# Mutating a minibinder against the YdaS antitoxin

The target was the YdaS antitoxin of the YdaST toxin-antitoxin system from Sphingomonas.

Target sequence: MEIASPSASLKTAVLKLGSQSAFARLCGVSQTAVWKWLQSAKRLPAEHVLKVERATGISKHLLRPDIYPETEEVIAEAAAVDCNRSAVFQKTASL

Starting minibinder: SKEMISAIMSTLYSILERIERAIRRLEERGEYSGPGGEIRRTLKSIKEIIEDILDYLFKEYMAQ

This is the structural model for those sequences.
């Protein structure tokens, strides 16, 4: 529960930035809004997820797994790599 | 206790919201100088103190 929950990930993100005030400044909101997220919503609002991931290194898949399911990222990454390698190798091999 | 710290923080956030509203009202009236400007700067100073207290209480809350 604590390891993978959006609530635990949000708490870790706030601690990583050092304070609620620092986290609020990152997100462009009040400290009150951050406190309400921690106590009531128990998750980070969608519009802040990528910004928080960039600043803290905590994955968007942990912050909001309902928006960023891990399966879609893995599939997209694998498809992009396979496509690029196949095209490159075919061109060089057919000299 | 965690519940006690949470209750104190919620009260301080309510006070902070009132202060922020007062500051906004002064800024909307253009009161950046004179007596209104002095009140505005005083409210901002109090806001900063409350924010520092809240940051301390958050660390205590997470340590519970």
């Amino acid at each position: 529960m604590e390891i993978a929950s959006p609530s635990a990930s949000l708490k870790t993100a706030v601690l990583k930035l050092g304070s609620q005030s620092a986290f609020a400044r990152l997100c462009g909101v009040s400290q009150t809004a951050v406190w309400k997220w921690l106590q009531s919503a128990k998750r980070l609002p969608a519009e802040h997820v990528l910004k928080v991931e960039r600043a803290t290194g905590i994955s968007k898949h942990l912050l909001r797994p309902d928006i960023y399911p891990e399966t879609e990222e893995v599939i997209a990454e694998a498809a992009a790599v396979d496509c690029n390698r196949s095209a490159v190798f075919q061109k060089t091999a057919s000299l | 206790s965690k519940e006690m710290i949470s209750a104190i923080m919620s009260t301080l956030y309510s006070i902070l919201e009132r202060i922020e509203r007062a500051i906004r009202r002064l800024e909307e009236r253009g009161e950046y100088s004179g007596p209104g400007g002095e009140i505005r700067r005083t409210l901002k100073s109090i806001k900063e103190i409350i924010e520092d207290i809240l940051d301390y209480l958050f660390k205590e809350y997470m340590a519970q």

All structures and mutation effects here came from computation, with no experimental measurement.

## Binder positions 54, 10 and 61

Predicted affinity for the target dropped after L54Y, which put a larger, aromatic side chain on the binder's second helix. Neither this design nor the starting one could be placed reliably on the target, so contacts could not explain the drop.

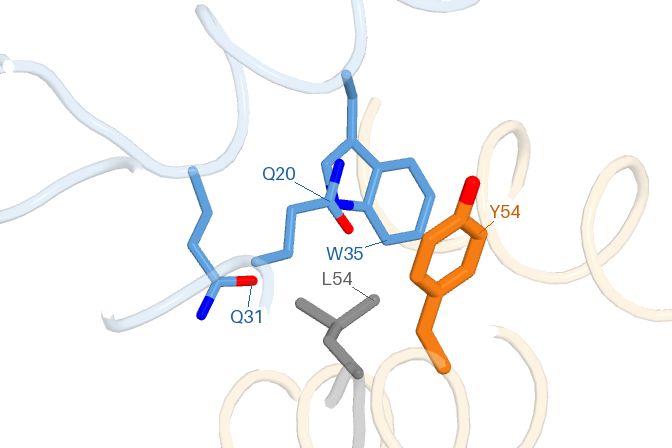
L54Y, with the old side chain in gray, the new one in orange, and target residues Gln20, Gln31 and Trp35 in blue. The close-ups each come from a single predicted structure, whose polar contacts are dashed; the text counts only contacts that most of the models share.

For the S10M variant, computed affinity held roughly steady. Trading a small, polar serine on the first helix for a long, hydrophobic methionine left the binding mode unresolved.

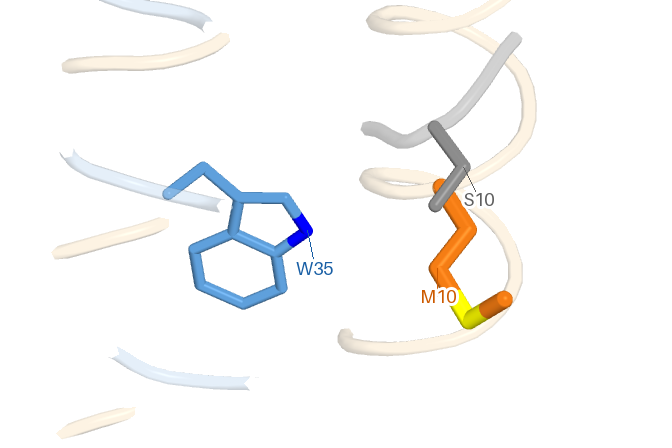
S10M, shown with the target's Trp35.

The Y61F variant was predicted to engage the target about as strongly as the running best, still the starting design. Removing this hydroxyl from the second helix did not settle the binder's placement either.

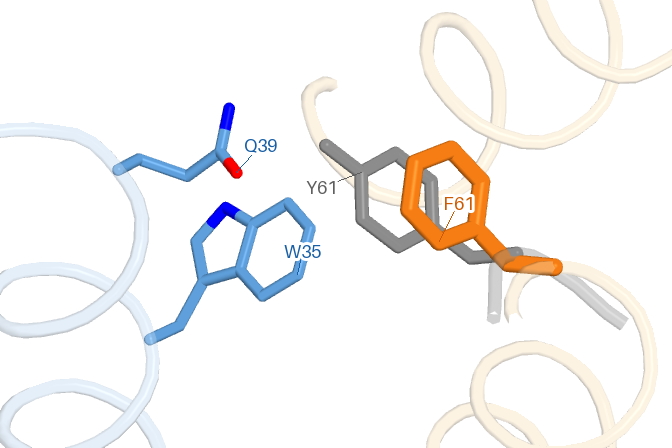
Y61F, shown with the target's Trp35 and Gln39.

## Position 58 on the second helix

Consider F58S: relative to the running best, modelled affinity was essentially neither raised nor lowered. The placement stayed uncertain, though losing a whole ring at no clear cost suggested that the binder's Phe58 had contributed little.

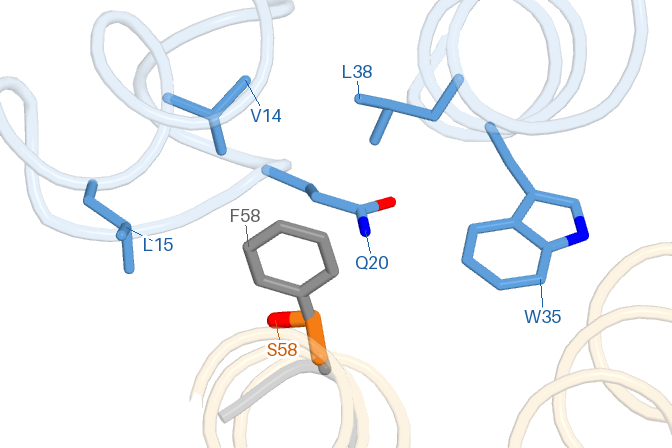
F58S, with target residues Val14, Leu15, Gln20, Trp35 and Leu38.

The prediction for F58N was that it weakened binding. Without a dependable pose, it was unclear why asparagine fared worse than serine, which is also small and polar. The starting design remained the running best.

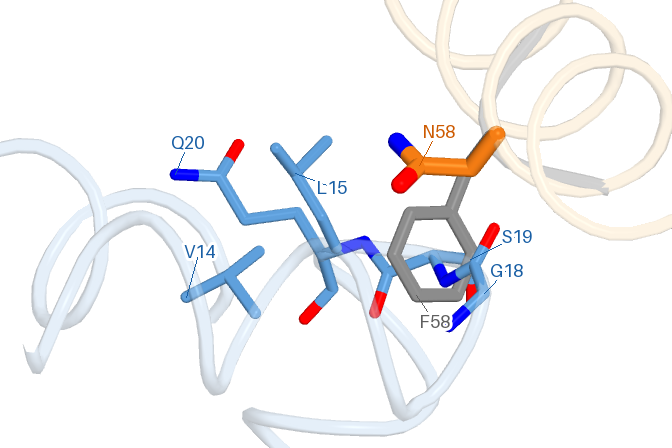
F58N, with the old binder laid onto the new pose beside target residues Val14, Leu15, Gly18, Ser19 and Gln20.

The F58W variant's predicted affinity increased greatly. A well-defined pose appeared, with the binder's Trp58 resting against the target's Gln20, Trp35 and Leu38. The broad indole ring probably covered this largely hydrophobic patch in a way that phenylalanine, serine and asparagine could not. F58W was carried forward.

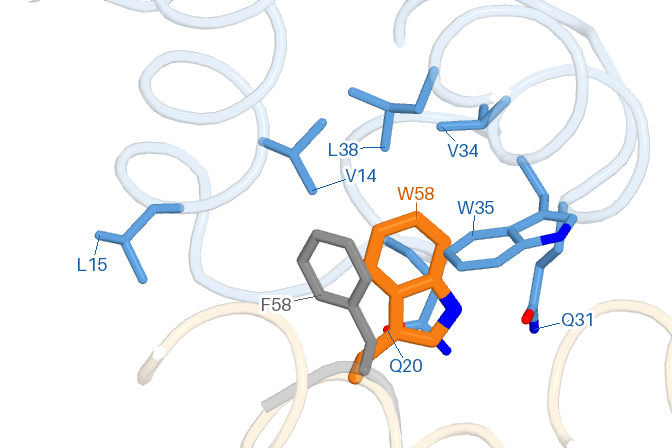
F58W, with target residues including Gln20, Trp35 and Leu38.

## Positions 13, 6 and 16 on the first helix

Computed affinity fell sharply after Y13F. The binder's Tyr13 had hydrogen-bonded to the target's Gln31 and lain against Gln31, Thr32 and Trp35. With phenylalanine, the binder no longer had a reliable pose. Since only the hydroxyl was removed, its hydrogen bond likely helped hold the binder in place.

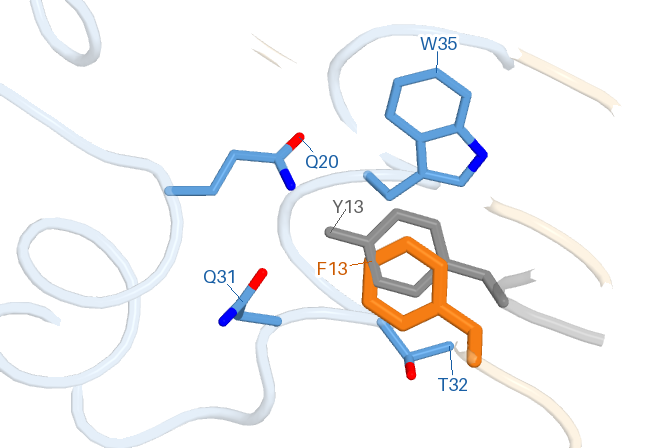
Y13F, with target residues Gln20, Gln31, Thr32 and Trp35.

For the S6F variant, predicted affinity declined steeply. The binder's Ser6 had sat against the target's Trp35, and the mutation left the placement uncertain. Aromatic rings often pair well, but there may have been too little room for one here.

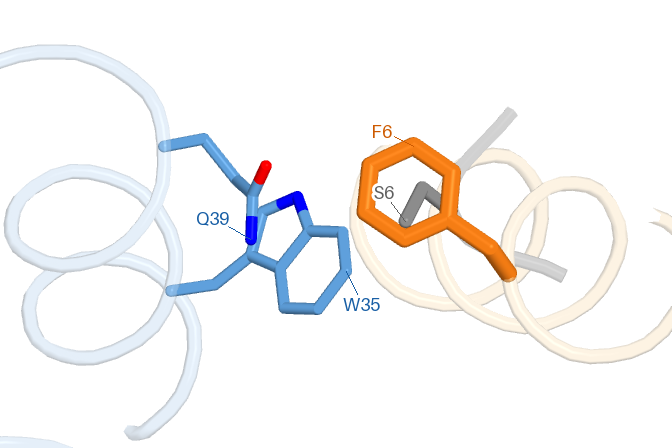
S6F, with the target's Trp35 and Gln39.

The Y13V variant was modelled as engaging the target far less strongly than the running best. Valine reached only the target's Trp35, and the binder shifted. Its Ser6 and Ser10 lost hold of Trp35, and its Asp55 lost a hydrogen bond to the target's Gln20. New contacts, from binder Leu16 and Glu20 to target Thr32 and from binder Glu51 to target Gln31, apparently could not make up for these losses.

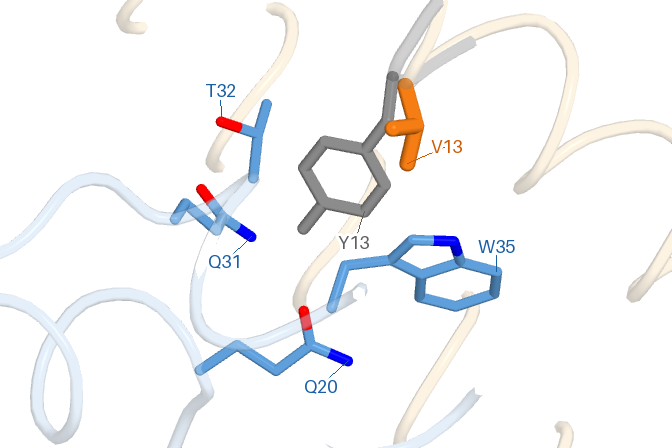
Y13V, with target residues Gln20, Gln31, Thr32 and Trp35.

With L16P, expected affinity was much lower than that of the running best. The binder's Leu16 had only grazed the target's Thr32, yet the defined pose disappeared. Proline lacks the backbone hydrogen that a helix needs, so distortion of the first helix was the likelier cause than the lost contact.

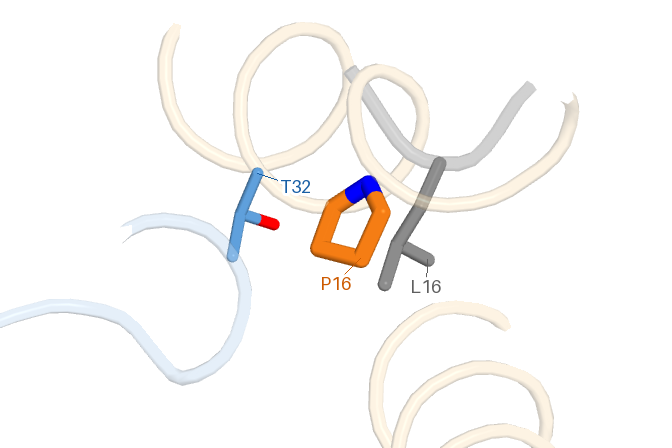
L16P, shown with the target's Thr32.

## Around the target's Gln20, Gln31 and Thr32

L54N was predicted to strengthen binding. The binder's Leu54 had merely brushed the target's Gln20, whereas Asn54 hydrogen-bonded to the target's Gln31. The pose shifted as well. Binder Tyr13 moved its hydrogen bond from target Gln31 to Gln20, binder Glu20 gained one to target Thr32, and binder Glu51 formed a backbone hydrogen bond with Gln31. The binder's Ser6 and Ser10 gave up their contacts with the target's Trp35.

A compact amide seemed to suit these polar neighbors better than leucine or the bulky tyrosine, although tyrosine had been tried only without F58W. The running best became F58W+L54N.

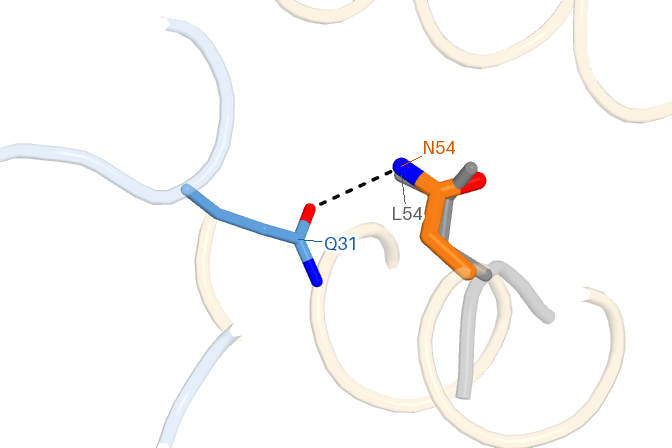
L54N, shown with the target's Gln31.

The E20I variant's computed affinity decreased greatly. On the binder's first helix, Glu20 had hydrogen-bonded to the target's Thr32, while isoleucine made only glancing contact with Ser30 and Thr32. A hydrocarbon side chain offers those hydroxyls no partner, which probably explained the loss.

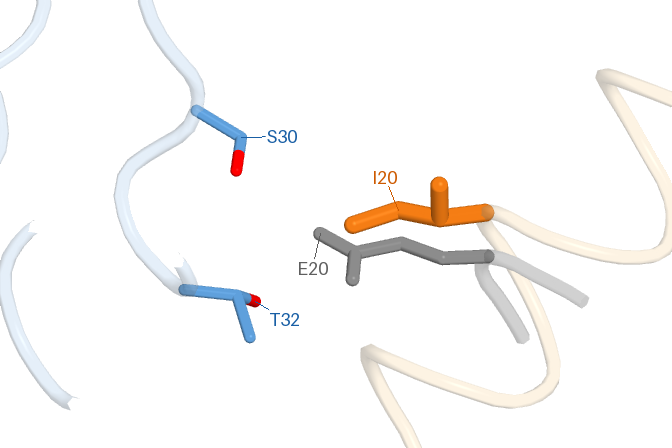
E20I, with the target's Ser30 and Thr32.

Predicted affinity was much reduced after Y13L. Leucine still leaned on the target's Trp35 but lost tyrosine's hydrogen bond to Gln20 and its packing against Gln31. The binder's Asn54 picked up a hydrogen bond to Gln20, without rescuing the design. As with phenylalanine and valine, hydrophobic contact alone appeared insufficient at this position.

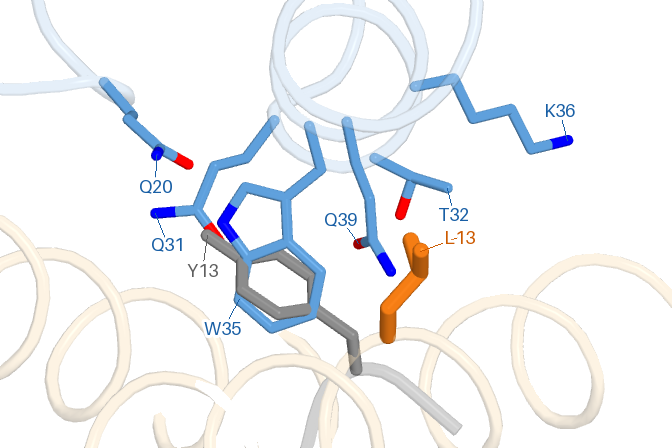
Y13L, with target residues including Gln20, Gln31, Thr32 and Trp35.

For the D55T variant, modelled affinity declined sharply. On the binder's second helix, Asp55 had nestled against the target's Ser19 and Ser21, hydrogen-bonding to the backbone of Gln20 and Ser21 and to the side chains of Ser21 and Gln31. A carboxylate is well suited to such a spot at the start of a helix, where backbone NH groups lie exposed.

Threonine kept no consistent contact, and the binder's Glu20, Glu51 and Asn54 also lost their hydrogen bonds to the target. Binder Ser10 regained its bond to target Trp35, and binder Tyr13 settled against target Gln20, but binder Lys2 came close to the like-charged Lys11 of the target. Asp55 thus seemed to anchor the wider polar network.

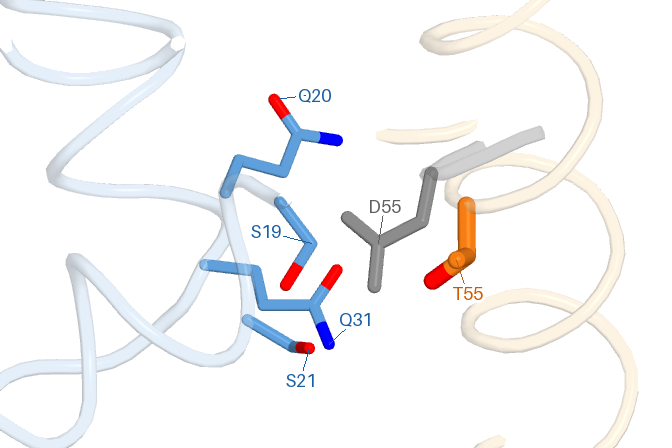
D55T, with target residues Ser19, Gln20, Ser21 and Gln31.

The L16K variant was predicted to engage the target less strongly than the running best. Lysine hydrogen-bonded to the target's Gln31 and Thr32, which leucine had hardly reached, but the binder's Glu20 lost its bond to Thr32. The flexible lysine may have displaced a more valuable interaction than those it added.

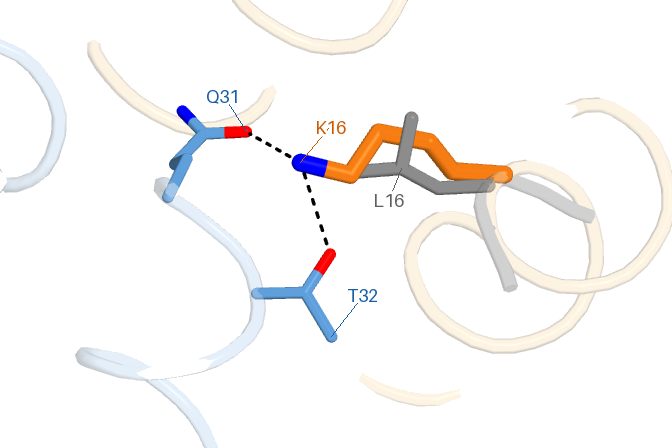
L16K, with the target's Gln31 and Thr32.

Consider E51N, on the second helix: expected affinity was far lower than that of the running best. Asparagine kept both the backbone hydrogen bond and the packing with the target's Gln31. Nearby, however, the binder's Asn54 lost its hydrogen bond to Gln31 while its Tyr13 gained one. That exchange or the missing negative charge may have mattered, but the contacts did not fully explain so large a drop.

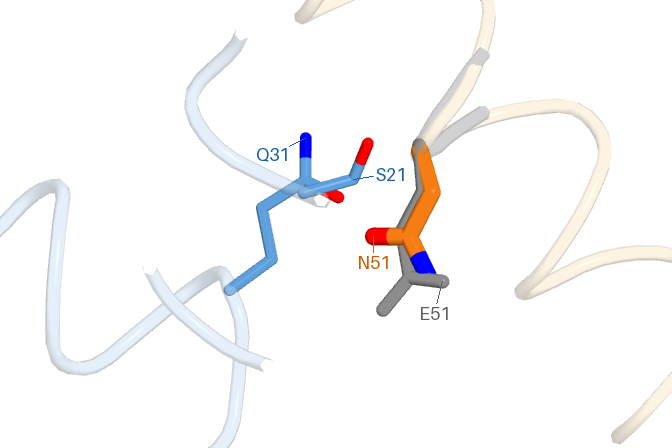
E51N, with the target's Ser21 and Gln31.

## The whole interface

The best design overall was F58W+L54N, with a confidently modelled interface and far stronger predicted binding than the starting design.

Final sequence: SKEMISAIMSTLYSILERIERAIRRLEERGEYSGPGGEIRRTLKSIKEIIEDINDYLWKEYMAQ

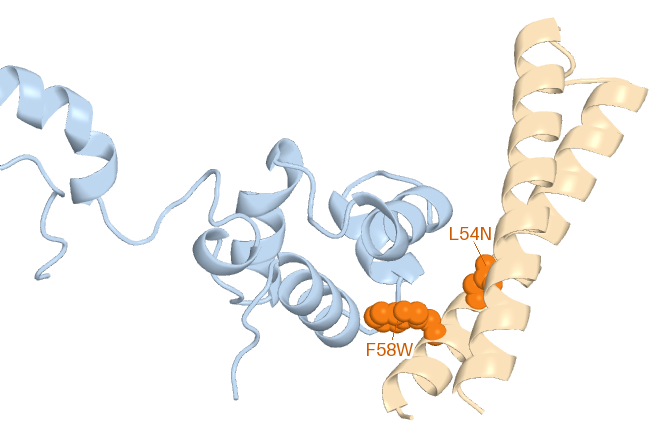
The final complex, with the target in pale blue, the binder in pale orange and the side chains changed by F58W+L54N as orange spheres.

The predictions favored a binder that paired a hydrophobic anchor with a precise polar network. The anchor was tryptophan at position 58, which in the final design lay against the target's Val14, Leu15, Gln20, Trp35 and Leu38. Position 13 called for tyrosine, with a ring for the target's Trp35 and a hydroxyl for its Gln20. The network favored aspartate at 55 for the target's Ser19 to Ser21, asparagine at 54 and glutamate at 51 for its Gln31, and glutamate at 20 for its Thr32.

The binder's Met9, Lys59 and Met62 also contacted the target, and its Glu17 formed a salt bridge with target Lys36, but these positions were never varied.

The predictions argued against smaller side chains at 58, purely hydrophobic ones at 13 or 20, and replacing the acids at 51 and 55 with the neutral residues tried. They also disfavored bulky rings at 6 or 54, proline within the first helix, and a lysine at 16 that added hydrogen bonds at the expense of an existing one.